Interviewer: The target is a trafficking protein particle complex subunit from saccharomyceta.

Target sequence: MSFYLAIIGTKDNAVYDLEFGTYRQGGDGKPKFSADMKQLCPFIVHSSLDIVEEMQWNTNVMHLKVIDKFYNYLISSYMTAGNIKFLLLHETRADDVIRQFFVDLYDLYVKTLMSPFYSVDQPITSAVFDQRVKMLAKKYL

Starting minibinder: MRRPKLSEEEQRELRRLFESLSAEEKRIFRKLMREGKISEEEEEILRSAGMSKFIEFFKELAQ

This is the structural model for those sequences.
């Protein structure tokens, strides 16, 4: 299974993204997107943002669950209190696992916000952050 | 040829054109991406917005 994660800032800008594959069921953590899908992942996620914004008006829950589909892929989302959005393009149907991943990702993101060297909407370039996101992916996905 | 592939230039064009679409045009394009088909009226709306070659790409991708 292949995944594409994007963290979207308050101006609909991507501050972080990551392609990865499952470590479950003998997986090696490498994404298996076709060349076409690899090129389309950022566009697919970007195109879903208007759906997230419409759903915000109808609910106060943070985990919006699956918001869109693209062929065999699902797009799941998590809306933070500060209008930062997490979007995951994936192939799994395990909503509870994705929720747990997003909850822990949010805790990691909040710790990044607490740094005096980081400002909201700036790219997240910390290698430690990247490593910890990959650890969360391995733990849950 | 099984499925058209977008060049890097076409990928940039797709992103730029999508960002310029109205809210209604974006909703129609997302329907095309999800289902691989839209009505004739919906196609005309997207063609008038400059998306003609991408309509066929996404229809074929859904096959």
């Amino acid at each position: 299974m292949s995944f594409y994660l994007a963290i979207i800032g308050t101006k609909d800008n991507a501050v972080y993204d990551l392609e990865f594959g499952t470590y479950r069921q003998g997986g090696d953590g490498k994404p298996k997107f076709s060349a076409d899908m690899k090129q389309l992942c950022p566009f697919i996620v970007h195109s879903s943002l208007d759906i997230v914004e419409e759903m915000q008006w109808n609910t106060n829950v943070m985990h919006l669950k699956v918001i869109d589909k693209f062929y065999n892929y699902l797009i799941s989302s998590y809306m933070t209190a500060g209008n930062i959005k997490f979007l995951l393009l994936h192939e799994t149907r395990a909503d509870d696992v994705i929720r747990q991943f997003f909850v822990d990702l949010y805790d990691l993101y909040v710790k990044t916000l607490m740094s005096p060297f980081y400002s909201v909407d700036q790219p997240i370039t910390s290698a430690v952050f990247d490593q910890r996101v990959k650890m969360l992916a391995k733990k849950y996905l | 040829m099984r499925r058209p592939k977008l060049s890097e230039e076409e990928q940039r064009e797709l992103r730029r054109l999508f960002e310029s679409l109205s809210a209604e045009e974006k909703r129609i394009f997302r329907k095309l991406m999800r289902e691989g088909k839209i009505s004739e009226e919906e196609e005309e709306i997207l063609r008038s917005a400059g998306m003609s070659k991408f309509i066929e790409f996404f229809k074929e991708l859904a096959q």

Designer: Every structure and outcome here is a computed prediction, with no laboratory measurement behind it.

Interviewer: The first mutant changes binder methionine 33 to histidine. In helix 2, Met33 rests against target Phe43 and Phe70. How does this change predicted affinity?

Designer: It probably lowers it. No reliable binding pose emerges, perhaps because a polar ring suits this greasy patch poorly. The starting design remains our template.

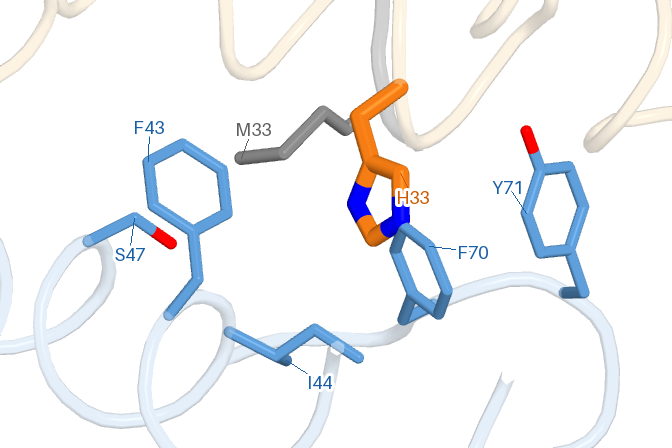
Methionine 33 to histidine, overlaid on the earlier pose near target Phe43 and Phe70, with the old side chain gray, the new orange and target residues blue. The close-ups each come from a single predicted structure, whose polar contacts are dashed; a bond that most other predictions lack is treated as absent in the text.

Interviewer: Binder Leu6, in a loop, grazes target Gln39. Does leucine 6 to phenylalanine reduce predicted affinity?

Designer: No, it stays about level, and we keep the template. Phe6 meets Gln39 and Leu40 and makes a backbone hydrogen bond to Gln39. Binder Gln11 loses its own bond there, so the changes may cancel.

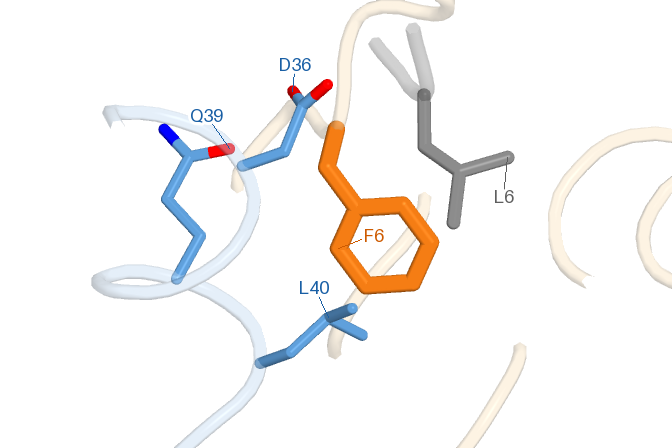
Leucine 6 to phenylalanine, with target Asp36, Gln39 and Leu40.

Interviewer: Now take methionine 33 to isoleucine with, in helix 4, phenylalanine 58 to tryptophan and leucine 61 to isoleucine. The old residues all touch target Phe70, with Met33 also reaching Phe43 and the others Tyr71. Is this expected to enhance or reduce affinity?

Designer: Neither, so the template stands. Ile33 keeps Phe70, Trp58 lies against Leu40 and Phe70, and Ile61 turns to Asp36 and Leu40. These hydrophobic replacements seem to trade contacts without net benefit.

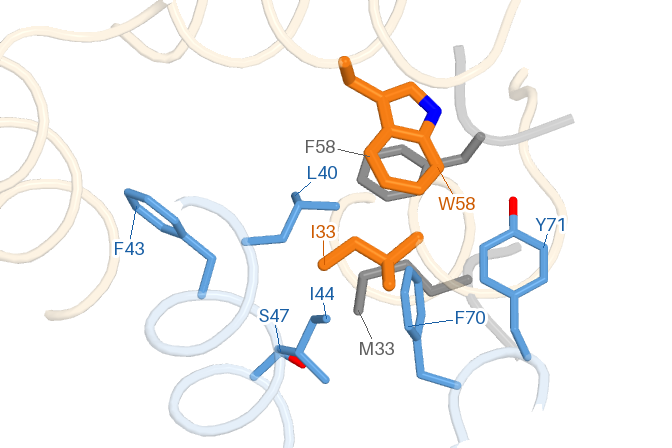
Methionine 33 to isoleucine and phenylalanine 58 to tryptophan, with target Leu40, Phe43, Phe70 and Tyr71.

Interviewer: Binder Arg15, in helix 1, leans on target His46, and Phe57, in helix 4, on Leu40. With arginine 15 to valine and phenylalanine 57 to tyrosine, is predicted binding stronger or weaker?

Designer: About on par, and neither is kept. Val15 still touches His46 and Tyr57 still touches Leu40, so the arginine's charge appears dispensable.

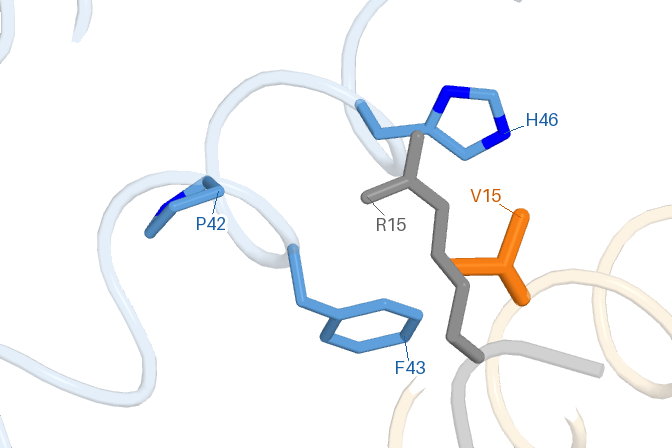
Arginine 15 to valine, with target Pro42, Phe43 and His46.

Interviewer: Binder Leu14, in helix 1, sits against target Phe43. Does leucine 14 to phenylalanine, with phenylalanine 57 to glycine at the Leu40 contact, weaken or strengthen the modelled grip?

Designer: It weakens it, leaving no dependable pose, and we drop both. Glycine removes a packing side chain and can destabilize a helix, while a ring at 14 may crowd Phe43. Either could be responsible.

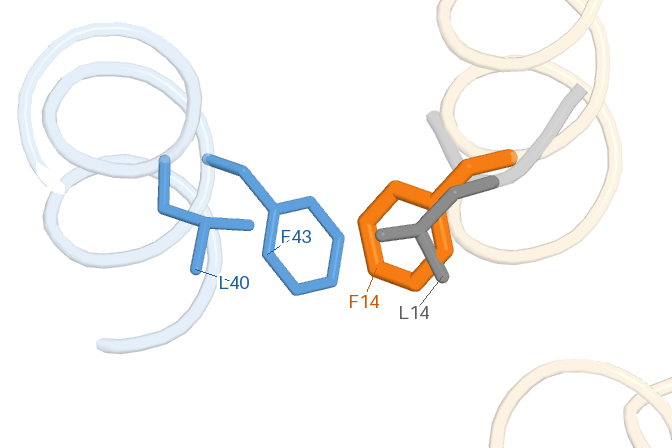
Leucine 14 to phenylalanine, overlaid on the earlier pose near target Leu40 and Phe43.

Interviewer: Next come leucine 14 to tyrosine, at that Phe43 contact, and arginine 30 to alanine. In helix 2, Arg30 bonds to the target's Ser47 backbone, pairs with Asp50 and touches Ile51. Is predicted binding better, worse or the same?

Designer: Worse, again without a trustworthy pose, so the template stays. Alanine cannot make the arginine's polar bonds, but the ring at 14 is also a suspect.

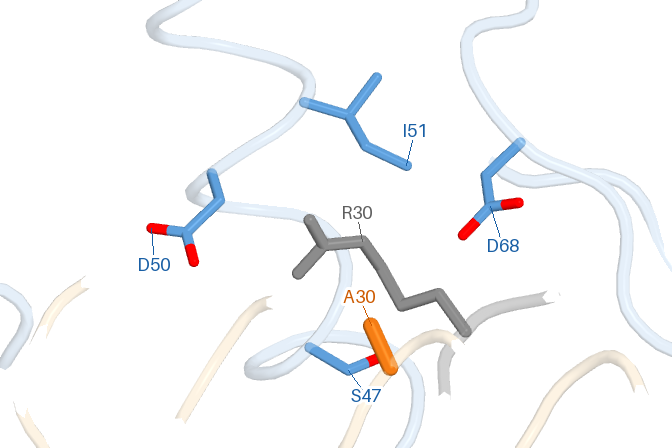
Arginine 30 to alanine, with target Ser47, Asp50, Ile51 and Asp68.

Interviewer: Back at the contacts with target His46 and Leu40, how do arginine 15 to phenylalanine and phenylalanine 57 to tyrosine change predicted affinity?

Designer: They probably raise it greatly, and this becomes the template. Phe15 spreads across Pro42, Phe43 and His46. Tyr57 keeps Leu40 and hydrogen-bonds to Asp36 and Gln39. Since Tyr57 brought no gain alongside Val15, the ring at 15 makes the difference, likely by covering more surface, though it may need the tyrosine too.

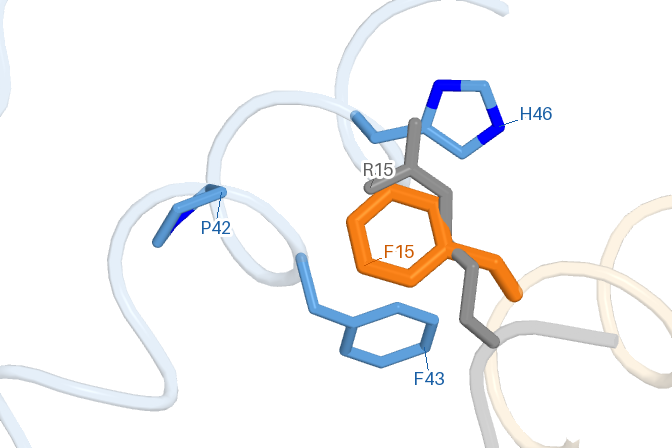
Arginine 15 to phenylalanine, with target Pro42, Phe43 and His46.

Interviewer: Binder Arg2, in a loop, has no lasting target contact, while Phe58 now touches target Leu40, Phe43 and Phe70. Do arginine 2 to tryptophan and phenylalanine 58 to tryptophan reduce predicted affinity?

Designer: Yes, sharply, and neither is kept. Trp2 finds no partner, Trp58 gives up Leu40, and binder Met33 loses a contact with Ser47. The larger ring may fit badly here, but an earlier combination tolerated Trp58, so the cause is uncertain.

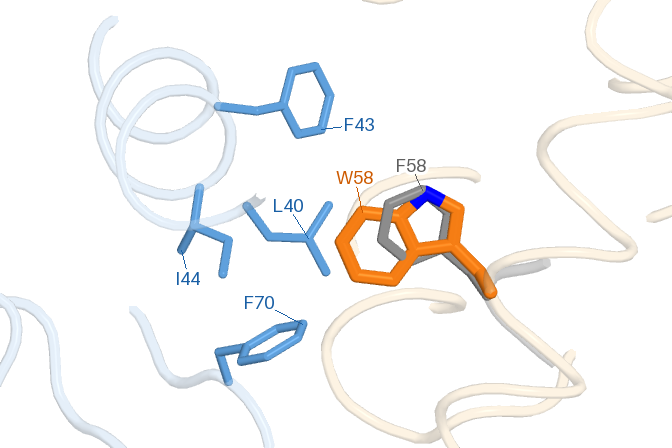
Phenylalanine 58 to tryptophan, with target Leu40, Phe43, Ile44 and Phe70.

Interviewer: Binder Glu19, in helix 1, touches and hydrogen-bonds to target His46. Is glutamate 19 to aspartate expected to enhance or reduce affinity?

Designer: To enhance it, and Asp19 joins the template. The contacts are unchanged and don't explain the gain. Possibly the shorter side chain holds the same bond with less freedom to lose.

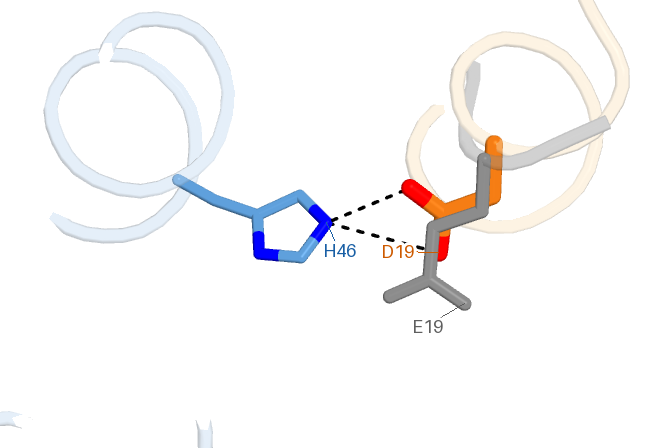
Glutamate 19 to aspartate, with target His46.

Interviewer: Consider leucine 6 to asparagine, leucine 14 to histidine and phenylalanine 18 to tyrosine. Leu6 now touches target Gln39 and bonds to it through the backbone. Leu14 and its helix neighbor Phe18 meet Phe43, and Phe18 also meets Ser47. Is predicted binding stronger or weaker?

Designer: Much weaker, so we keep the template. Asn6 only brushes Gln39. His14 and Tyr18 retain the old contacts, and Tyr18 adds a hydrogen bond to Asp50, but binder Met33 leaves Phe43. Added polarity around that ring may be costly, though no replacement is isolated.

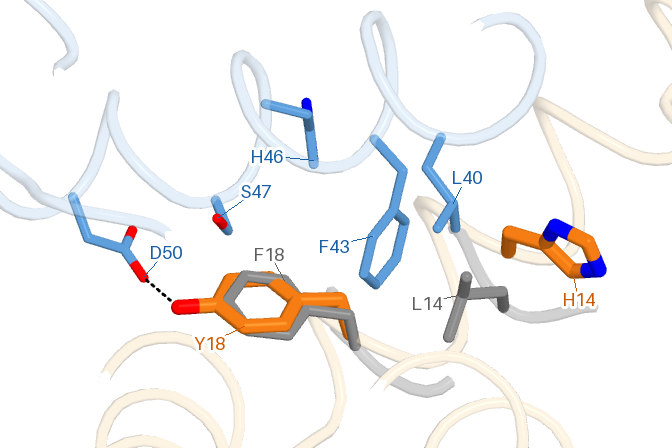
Phenylalanine 18 to tyrosine and leucine 14 to histidine, with target Phe43, Ser47 and Asp50.

Interviewer: Binder Lys26, in helix 2, only skims target Asp50 in this template. Does lysine 26 to serine weaken or strengthen the modelled grip?

Designer: It weakens it greatly and is discarded. The binder shifts, and Ser26 hydrogen-bonds to Asp36 instead. The lysine forms a salt bridge with Asp50 in the starting design, so its charge may help position the binder even when contact is light.

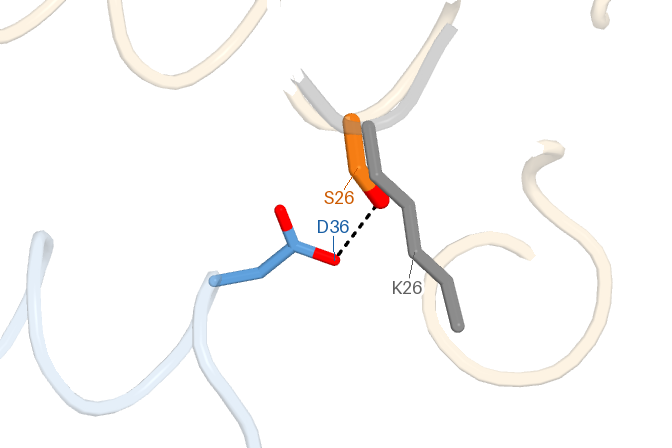
Lysine 26 to serine, with the old binder overlaid on the new pose near target Asp36.

Interviewer: Now aspartate 19 to phenylalanine, arginine 34 to glutamine and tyrosine 57 to phenylalanine. Asp19 bonds to target His46, Tyr57 touches Leu40, and Arg34, in helix 2, lies loosely by Asp68, Lys69 and Tyr71. Is predicted binding better, worse or the same?

Designer: Far worse, with no credible pose, and the template stands. Each replacement removes a charge or hydroxyl, and losing the His46 bond could matter, but their effects can't be separated.

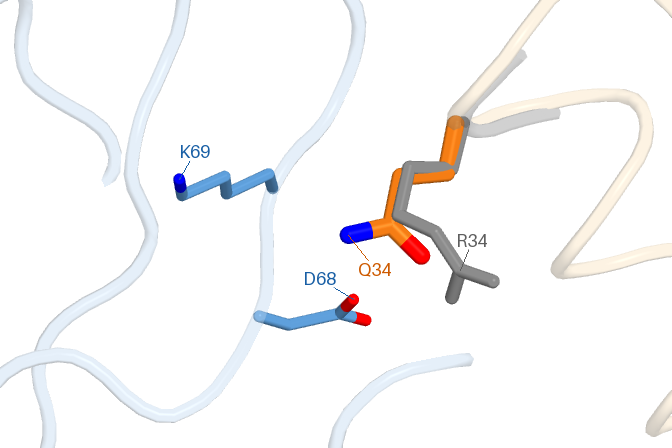
Arginine 34 to glutamine, with target Asp68 and Lys69.

Interviewer: Binder Phe15 covers target Pro42, Phe43 and His46. How does phenylalanine 15 to leucine change predicted affinity?

Designer: It probably lowers it, so Phe15 stays. Leu15 reaches only His46, as arginine and valine did, and a regained bond from binder Gln11 to Gln39 doesn't compensate. This site seems to reward a broad, flat ring more than greasiness alone.

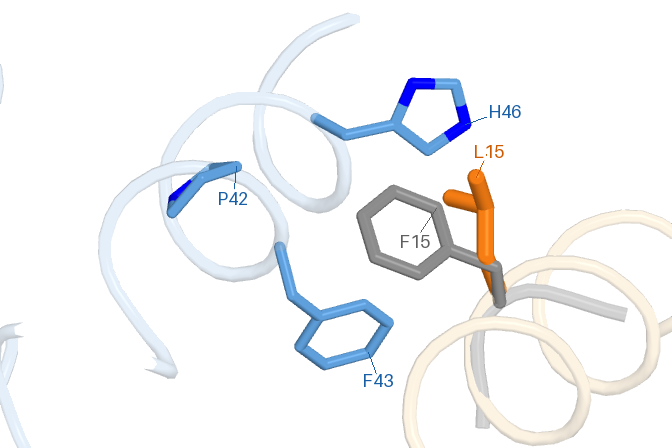
Phenylalanine 15 to leucine, with target Pro42, Phe43 and His46.

Interviewer: Binder Lys5, in the loop, brushes target Asp36 and Gln39, and Arg34 sits lightly by Asp68, Lys69 and Tyr71. Do lysine 5 to phenylalanine and arginine 34 to glutamate reduce predicted affinity?

Designer: Yes, and both are dropped. Phe5 stays marginal. Glu34 forms a salt bridge with Lys69 but sits near the like-charged Asp68, and binder Arg30 loses its bridge to Asp50. Repulsion may contribute, as may removing the positive charge near Asp36.

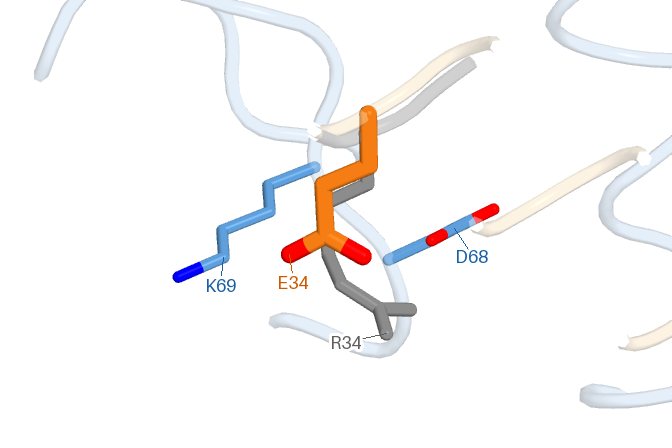
Arginine 34 to glutamate, with target Asp68 and Lys69.

Interviewer: Take arginine 2 to glutamate with, in the binder's helix 3, glutamate 43 to aspartate and serine 48 to arginine. None of the old residues steadily touches the target. Is this expected to enhance or reduce affinity?

Designer: To enhance it, and all three enter the template. The new residues make no steady contact either, so the interface offers no explanation.

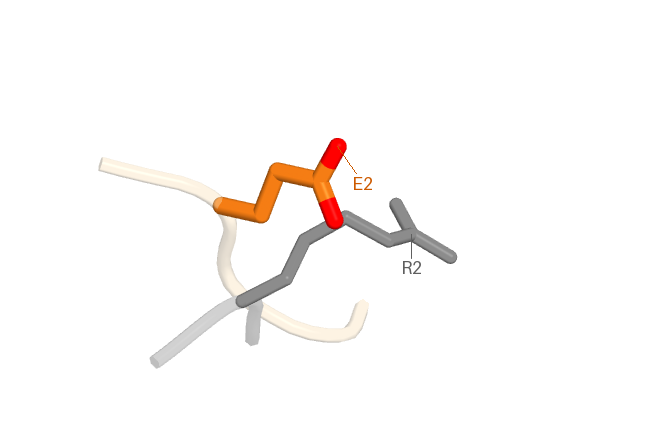
Arginine 2 to glutamate, with no target residue close enough to draw.

Interviewer: Binder Arg3, in the loop, pairs with target Asp36 in the starting design but has no stable partner now. With arginine 3 to histidine, is predicted binding stronger or weaker?

Designer: About on par, so Arg3 stays. His3 merely grazes Ala35, suggesting this position contributes little here.

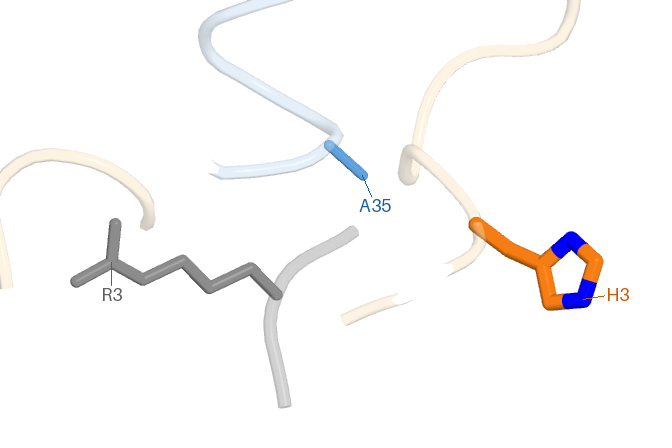
Arginine 3 to histidine, with the old binder overlaid on the new pose near target Ala35.

Interviewer: Binder Lys5 hardly reaches target Asp36, while Gln11, in helix 1, touches Gln39 and bonds to its backbone. Do lysine 5 to arginine and glutamine 11 to methionine weaken or strengthen the modelled grip?

Designer: They strengthen it, and both are kept. Arg5 settles against Asp36 with a salt bridge and a backbone hydrogen bond. Met11 gives up the glutamine's bond but touches both Gln39 and Leu40. Better charge pairing and hydrophobic coverage could each help.

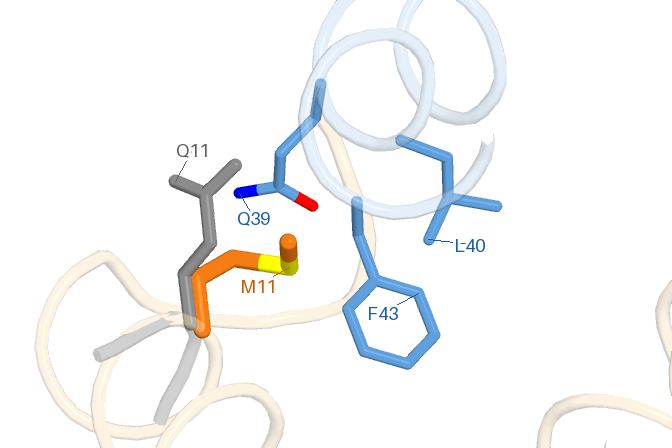
Glutamine 11 to methionine, with target Gln39, Leu40 and Phe43.

Interviewer: Which design comes out best overall?

Designer: That last mutant, which has a confidently modelled interface and is predicted to bind far better than the start.

Final sequence: MERPRLSEEEMRELFRLFDSLSAEEKRIFRKLMREGKISEEEDEILRRAGMSKFIEYFKELAQ

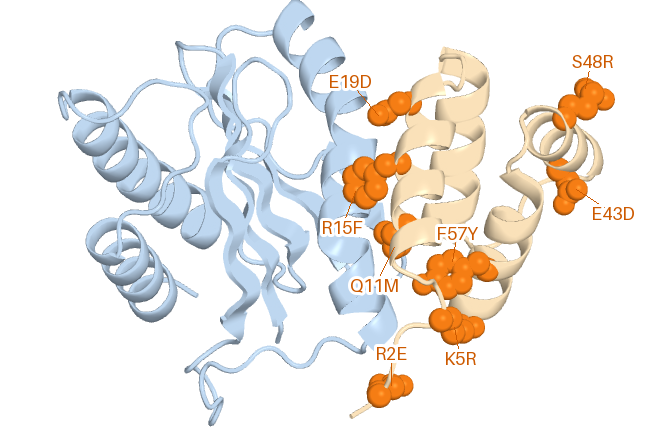
The final complex, with the target pale blue, the binder pale orange and side chains that differ from the start as orange spheres.

Interviewer: What does this target want from a binder?

Designer: The predictions favor hydrophobic cover around target Phe43, supplied by binder Leu14, Phe15, Phe18, Phe29 and Met33. The clearest preference is phenylalanine at 15, spanning Pro42, Phe43 and His46. Binder Met11, Tyr57, Phe58 and Leu61 extend that cover over target Leu40, Phe70 and Tyr71.

Around the edge, they favor a short acid at binder position 19 for target His46, and positive side chains facing the target's aspartates: Arg5 by Asp36, Lys26 by Asp50 and Arg34 by Asp68. Binder Arg30 adds a bond to the target's Ser47 backbone.

They disfavor histidine at binder position 33, leucine at 15 and serine at 26. Rings at 14, glycine at 57 and the loss of Arg30 or Arg34 also look risky, though those appear only in combinations. A new hydrogen bond or salt bridge does not by itself promise better predicted binding.